Mutating an antibody Fv against an Actinomycetota DUF4440 domain-containing protein

The Fv covered a mixed surface of the DUF4440 domain-containing protein: a helical stretch, neighbouring strands, a phenylalanine-bearing loop and the C-terminal tail. All structures and binding changes described here were computed, and none was measured at the bench.

Target sequence: MTTAAQNQEIAAIEAVIADAQTLQLDVDGYTGLLDEDVSVINFFGRRVRGRDNLRTIMREAMASPLADVRTTHEVVDVRLVRPDVALVAVVKHVFDEREGADPLHADRGMMTFVLLKEQGRWLISSAQTTPIKAS

Starting Fv: VH: QVQLVQSGAEVKKPGASVKVSCKASGYTFDDSVINWVRQATGQGLEWMGWIRPEFGFTGYAQKFQGRVTMTRNTSISTAYMELSSLRSEDTAVYYCARLDLLTLGDYLDYWGQGTTVTVSS VL: QSVLTQPPSVSAAPGQKVTISCSGSSSILRVLDVSWYQQLPGTAPKLLIYDDDKRPSGIPDRFSGSKSGTSATLGITGLQTGDEADYYCGTLIFTDLFYVVFGGGTKLTVL

In silico complex, binder last:
């Protein structure tokens, strides 16, 4: 893979991670970034398997106090480990929008995303968050 | 052998604050999330929020946001819930309850004995 | 209004069987586990059933749980007067964080 082709793939991968932040309140938009068999593990080690299951949980969360929770993604590193497989390291900040966002007071986590390129599109296949101790 | 032991009953006036403690024993405190649940007389269970002791993370129910503060002291395996600007409708029994992170289960397996808080003028 | 709906009361005679329902939206109970809690008069709630149908150690097998479609059910056989209590279903709704939901509770009277 040429350096120019590699840079194009990295930009596409970064756009997916940026879209995950932008679409976090748009259940159908967000789940459209995921493959059908996605695995998501949150700050508490709780796993949701499957795009349809995650869609169901997210719709219920939008009708609950979780609707005021926001996240941001700070990309640390993108690795193309295969032409069609990427690992992305992200620092995630989680905060409650009602209280006025302040990243210094937000919960933080280090994420690994696994993305697979399927039919010319990068899709999130796995996302896992490891908590970073508040200080 | 897991136990959650709470502080004693409190009587408060409207506008005051109350701080309830929950001391954990029989397990590794940092391997859990401590939830706070209250119950007014003759009413159901009302979830207030949680604290994750290891990281200091909290999550509060919308109703209590701005009035509740949950903290912990990991060296003595104790969680705290402080509720400010008390009103008569805050009169309730307050429970702490454990979510065990090691079992991967989504339930509250051990509960404290409860702390009665009475708010009266 | 609770996301989880329970009947306010049920009753049956000693030795008989009773069931207590817990209804949520059809989608949510398909994907989330249900727990049940027993609260005897004047005491704290106690975990009775977890992961829809499992009993913690020390809970007798006359307590059972099941889940089908839009509802979960707590079954109690061989009713004893000591089973008179409030019974709550509960679940966790989680994304990055979580929110705990309880049903409104069901008062069981043993007549």
């Amino acid at each position: 893979m040429t350096t120019a082709a590699q840079n194009q793939e990295i930009a596409a991968i970064e756009a997916v991670i940026a879209d995950a932040q932008t679409l976090q309140l748009d259940v159908d938009g967000y789940t459209g970034l995921l493959d059908e068999d996605v695995s998501v593990i949150n700050f508490f080690g709780r796993r949701v398997r499957g795009r349809d299951n995650l869609r169901t949980i997210m719709r219920e969360a939008m009708a609950s106090p979780l609707a005021d929770v926001r996240t941001t993604h700070e990309v640390v590193d993108v690795r193309l480990v295969r032409p069609d497989v990427a690992l992305v390291a992200v620092v995630k900040h989680v905060f409650d929008e009602r209280e006025g966002a302040d990243p210094l007071h937000a919960d933080r986590g280090m994420m690994t995303f696994v993305l697979l390129k399927e039919q010319g599109r990068w899709l999130i296949s796995s996302a896992q968050t490891t908590p970073i101790k508040a200080s | 052998q897991v136990q959650l032991v709470q502080s004693g009953a409190e009587v408060k006036k409207p506008g005051a604050s109350v701080k309830v403690s929950c001391k954990a024993s029989g397990y590794t405190f940092d391997d859990s999330v401590i939830n706070w649940v209250r119950q007014a007389t003759g009413q159901g269970l009302e979830w207030m929020g949680w604290i994750r002791p290891e990281f200091g993370f909290t999550g509060y129910a919308q109703k209590f946001q701005g009035r509740v503060t949950m903290t912990r002291n990991t060296s003595i395996s104790t969680a705290y819930m402080e509720l400010s600007s008390l009103r008569s409708e805050d009169t309730a029994v307050y429970y702490c309850a454990r979510l065990d992170l090691l079992t991967l289960g989504d339930y509250l397996d051990y509960w404290g004995q409860g702390t009665t808080v009475t708010v009266s003028s | 209004q609770s996301v989880l709906t329970q009947p306010p009361s049920v009753s049956a005679a000693p030795g008989q069987k009773v069931t207590i329902s817990c209804s949520g939206s059809s989608s949510i109970l398909r994907v989330l586990d249900v727990s049940w809690y027993q609260q005897l008069p004047g005491t704290a709630p106690k975990l009775l059933i977890y992961d829809d149908d499992k009993r913690p150690s020390g809970i007798p097998d006359r307590f059972s749980g099941s889940k089908s479609g839009t509802s979960a059910t707590l079954g109690i056989t061989g009713l004893q007067t000591g089973d008179e209590a409030d019974y709550y279903c509960g679940t966790l709704i989680f994304t990055d964080l979580f929110y705990v939901v309880f049903g409104g509770g069901t008062k069981l009277t043993v007549l």

Numbering ran sequentially along each chain, without an antibody scheme. Binder residues are marked VH or VL, and unmarked residues belong to the target. At the start, VH surrounded F44 and reached the tail at P131 to K133, while CDR-L1 lay along the helix from N53 to E60. Each mutant was compared with its parent, the best design up to that point.

1. The mutant combining VH R52Y with VL I28V, VL V31L and VL T95Y had an estimated affinity close to the parent's. VL Y95 kept the backbone hydrogen bond to N42 and reached hydrophobic L54, I57 and M58, while VH Y52 lost arginine's hydrogen bond to the F43 backbone. The aliphatic swaps preserved their contacts. Gains and losses may have cancelled, and the parent was kept.

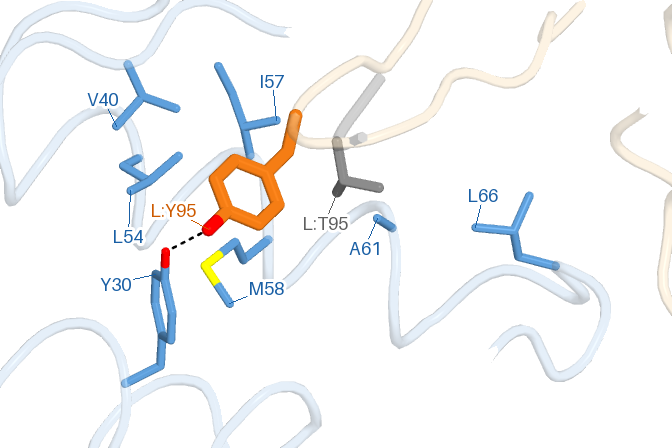
VL T95Y near L54, I57 and M58, with the old side chain gray, the new one orange and target residues blue. These views use one predicted model apiece and draw its polar contacts as dashes; only those that persist from model to model count as bonds in the text.

2. Together, VH L101F, VL V31T and VL Y99M rendered the Fv far less sticky in the prediction. The original residues had touched F44, the helix around I57, and S64 to L66, respectively. The mutant could not be placed reliably on the target, so no new contacts could explain the drop. It was discarded.

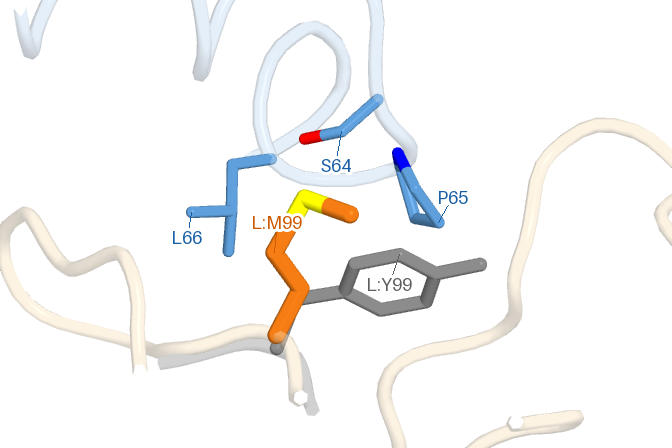
VL Y99M with S64, P65 and L66.

3. Introduced into the parent, VH F55V, VH D100Y and VL D96Y compromised predicted affinity. The small VH V55 retained K133 but no longer reached P131 or I132. VL Y96 exchanged the K92 salt bridge for contact with V69 and T71, and VH position 100 still only grazed R46. Either the reduced tail coverage or the missing charge pair could have been responsible. The parent stayed.

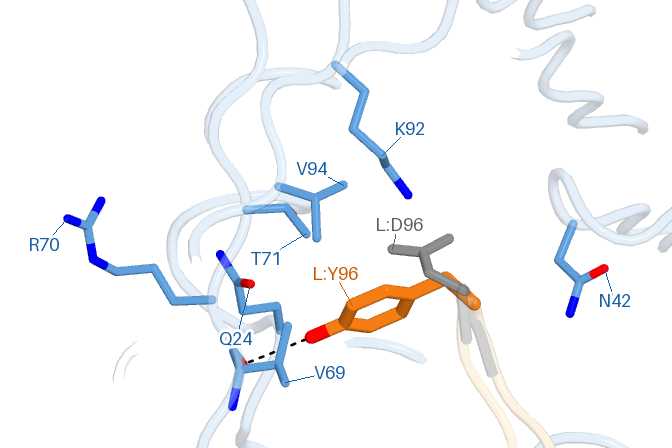
VL D96Y among V69, T71, K92 and V94.

4. The modelled grip of VL V31G was looser than the parent's. Valine had rested against N53, T56 and I57, whereas glycine merely brushed T56, and neighbouring VL R30 lost its hydrogen bond to N53. This single mutation, which was not kept, suggested that a side chain here helped seat CDR-L1 on the helix.

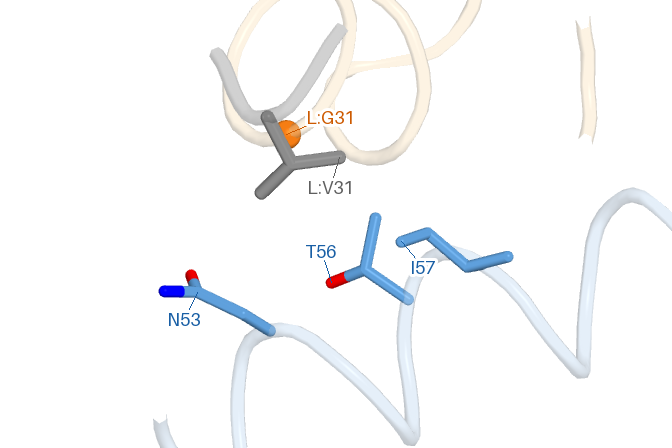
VL V31G beside N53, T56 and I57.

5. With VL I28G, engagement was predicted to remain steady. Glycine gave up most of isoleucine's contact with E60, and VL L32 came away from I57. A hydrocarbon lying against a charged glutamate probably contributed little. The parent was unchanged.

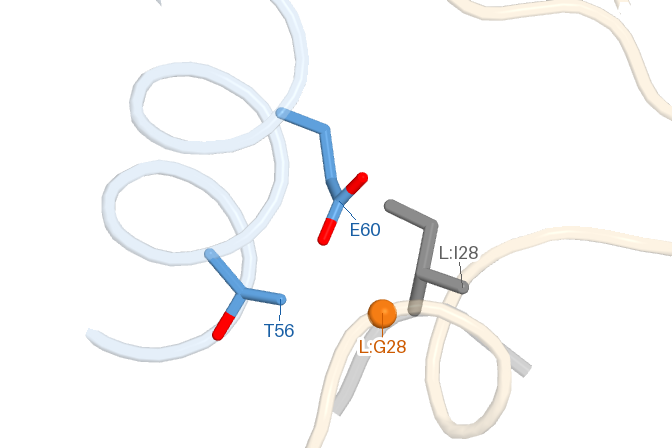
VL I28G beside T56 and E60.

6. The mutant carrying VH V33F, VH R52Y, VH G105P and VL D96N had a far lower estimated affinity. VH F33 still met F44, but VH Y52 had no stable partner. VH P105 lost the backbone hydrogen bond to R46, plausibly because proline restricts the backbone and lacks an amide hydrogen. VL N96 reduced the K92 salt bridge to a hydrogen bond. These costs could not be separated, and the set was dropped.

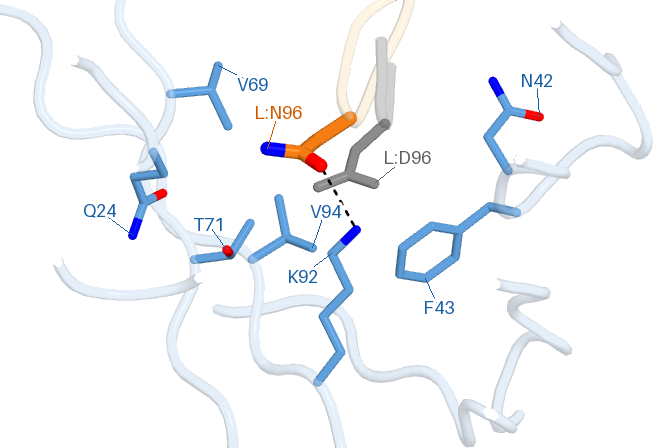
VL D96N near F43, T71, K92 and V94.

7. VH F55L, VH G105R and VL Y99L made the modelled Fv less sticky. VH L55 left P131 to K133 and only skimmed A134. VH R105 lost the bond to R46, where like charges may have repelled, and VL L99 retained only L66. New salt bridges from VH R52 to D107 and VH E54 to K133 apparently did not compensate, so the parent stood.

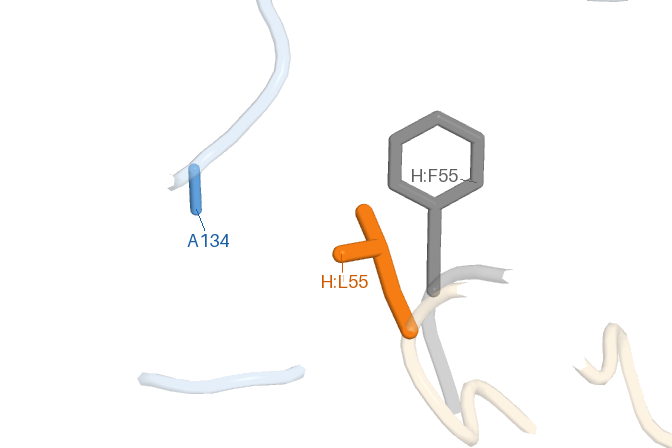
VH F55L near A134, with the old binder laid onto the new pose.

8. Introduced together, VH R52W, VH D106H and VL L97W improved predicted affinity. VH W52 traded the hydrogen bond to F43 for packing across F43, F44 and P131. VL W97 left F44 but kept V69 and V94, added L66 and F95, and hydrogen-bonded to D107. The broad indole rings probably suited these hydrophobic patches well enough to outweigh the R46 salt bridge lost with VH D106, although no mutation was tested alone. This mutant became the parent.

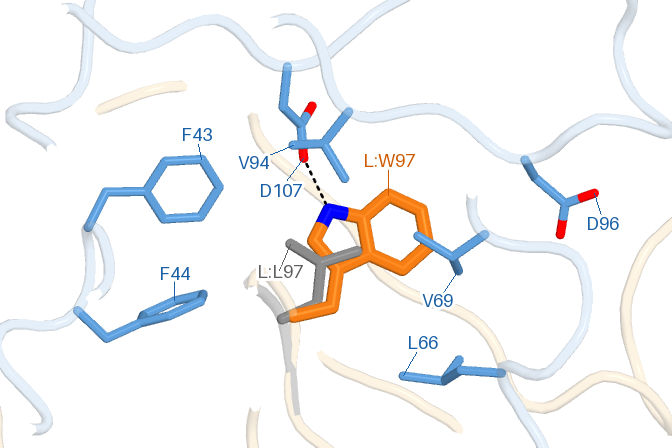
VL L97W among L66, V69, V94 and D107.

9. With VH D100E, VL V31K and VL F94E, the computed grip loosened. VL E94 gained a salt bridge to R46 and a hydrogen bond to N42, while VH E100 stayed marginal. VL K31 hydrogen-bonded to N53 but lost I57, as glycine had. The added polar contacts may not have repaid the cost of stripping water from charged groups. None of these mutations was kept.

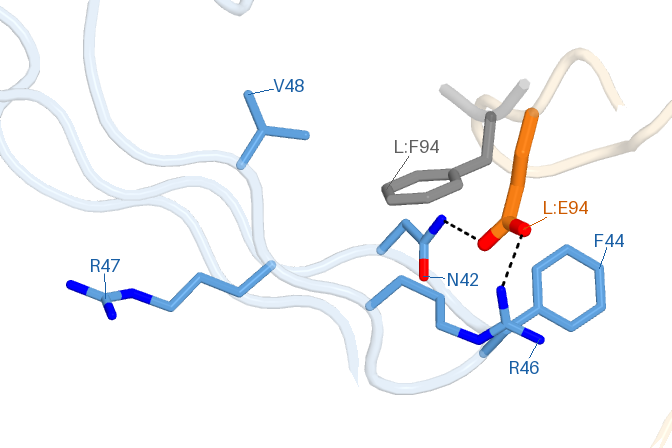
VL F94E beside N42, F44 and R46.

10. Engagement was predicted to fade with VH F55S. Phenylalanine had covered P131, I132 and K133, whereas serine just reached A134. Hydrogen bonds to R98 appeared elsewhere, yet the net loss from this lone mutation suggested that the ring on the tail mattered. The parent was retained.

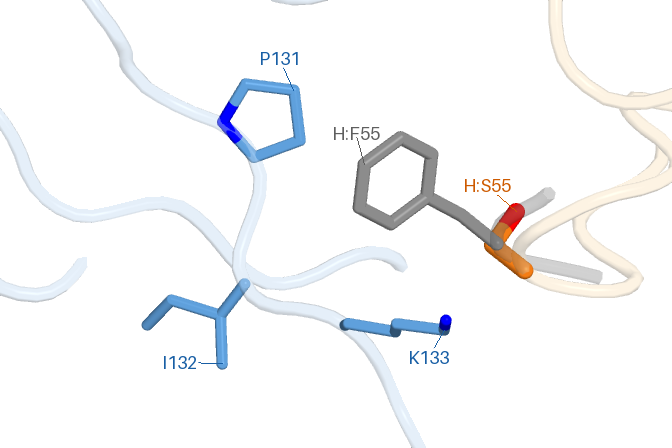
VH F55S with P131, I132 and K133.

11. Affinity of the mutant with VH W52G, VH F55L, VL I28V and VL F94S was estimated to be far below the parent's. VH G52 lost the packing on F43, F44 and P131, VH L55 slipped from its place on the tail, and VL S94 exchanged R46 for a hydrogen bond to N42. VL V28 kept E60. The Fv shifted, and VH V33 and VH W50 left F44. Removing several rings at once probably unseated the interface, and the mutant was set aside.

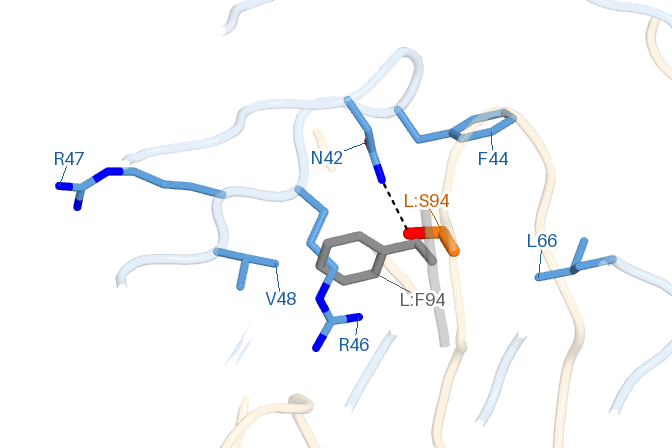
VL F94S near N42, F44, R46 and V48.

12. VH E54V, VH L99K and VH D100Q left the Fv less sticky by prediction. The original residues had only grazed K133 or R46, and their replacements made marginal contact at most. However, VH G105 lost its backbone bond to R46, hinting at an indirect disturbance of CDR-H3. The parent stayed.

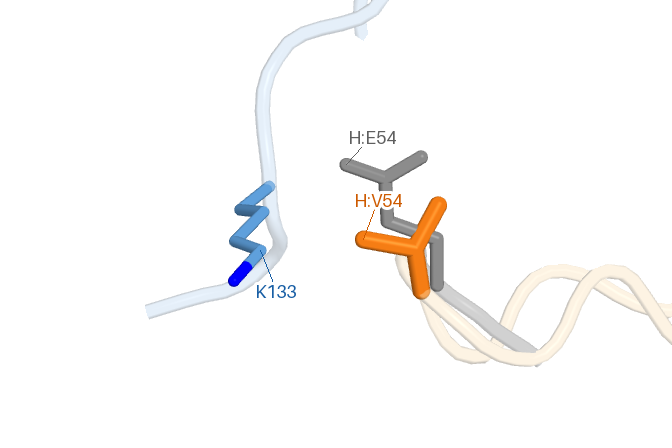
VH E54V beside K133.

13. Introduced as a set, VH F55Y, VH L104G, VL D33P and VL Y99E raised computed affinity. VH Y55 preserved the ring contacts with P131 to K133, and VL E99 held P65 and L66 while releasing S64. VH G104 and VL P33, like their predecessors, made little or no contact. Elsewhere, VL I93 regained A61 and VL D96 regained F43, but VL W97 lost L66 and its bond to D107. These mixed changes singled out no cause. The set was carried forward.

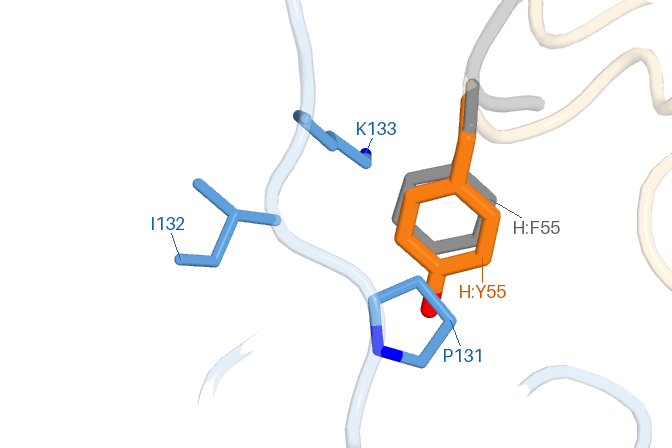
VH F55Y against P131, I132 and K133.

14. The predicted grip of VH L99M was tighter than before. Methionine, like leucine, scarcely reached R46, but VL L92 and VL F98 now lay against that arginine as VH H106 withdrew. The flexible, uncharged side chain may have let the surrounding loops settle differently. The mutation was kept.

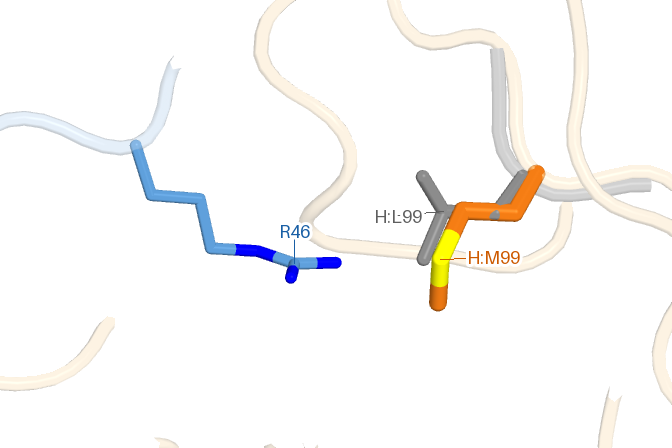
VH L99M near R46.

Mutant 14 was the best design overall, with predicted binding far better than at the start. It carried VH R52W, F55Y, L99M, L104G and D106H, and VL D33P, L97W and Y99E, and its interface was modelled with confidence.

Final Fv: VH: QVQLVQSGAEVKKPGASVKVSCKASGYTFDDSVINWVRQATGQGLEWMGWIWPEYGFTGYAQKFQGRVTMTRNTSISTAYMELSSLRSEDTAVYYCARMDLLTGGHYLDYWGQGTTVTVSS VL: QSVLTQPPSVSAAPGQKVTISCSGSSSILRVLPVSWYQQLPGTAPKLLIYDDDKRPSGIPDRFSGSKSGTSATLGITGLQTGDEADYYCGTLIFTDWFEVVFGGGTKLTVL

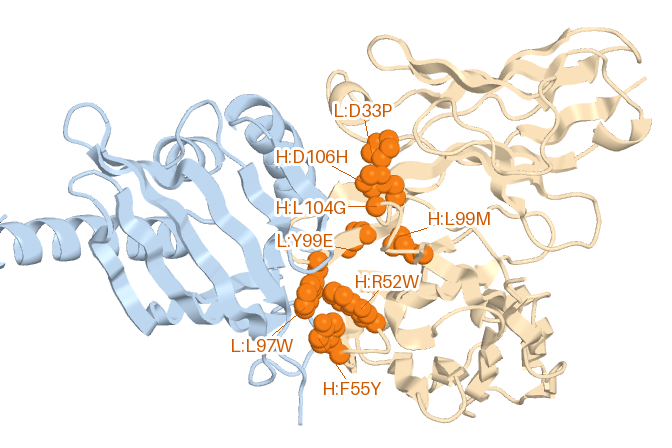
The final complex, with the target pale blue, the binder pale orange and side chains that differ from the start as orange spheres.

Overall, the predictions favored an aromatic, hydrophobic enclosure of F43 and F44, including tryptophans at VH 52 and VL 97, and a phenylalanine or tyrosine at VH 55 against the tail. On the helix they favored an aliphatic side chain at VL 31, while VL 28 tolerated glycine. The better designs kept VL D96 paired with K92, and VH G105 and VL F94 beside R46, although those positions were varied only in combinations. Methionine was preferred at VH 99. The predictions argued against shrinking the CDR-H2 rings or stripping VL 31, and gave no support to exchanging hydrophobic coverage for extra salt bridges.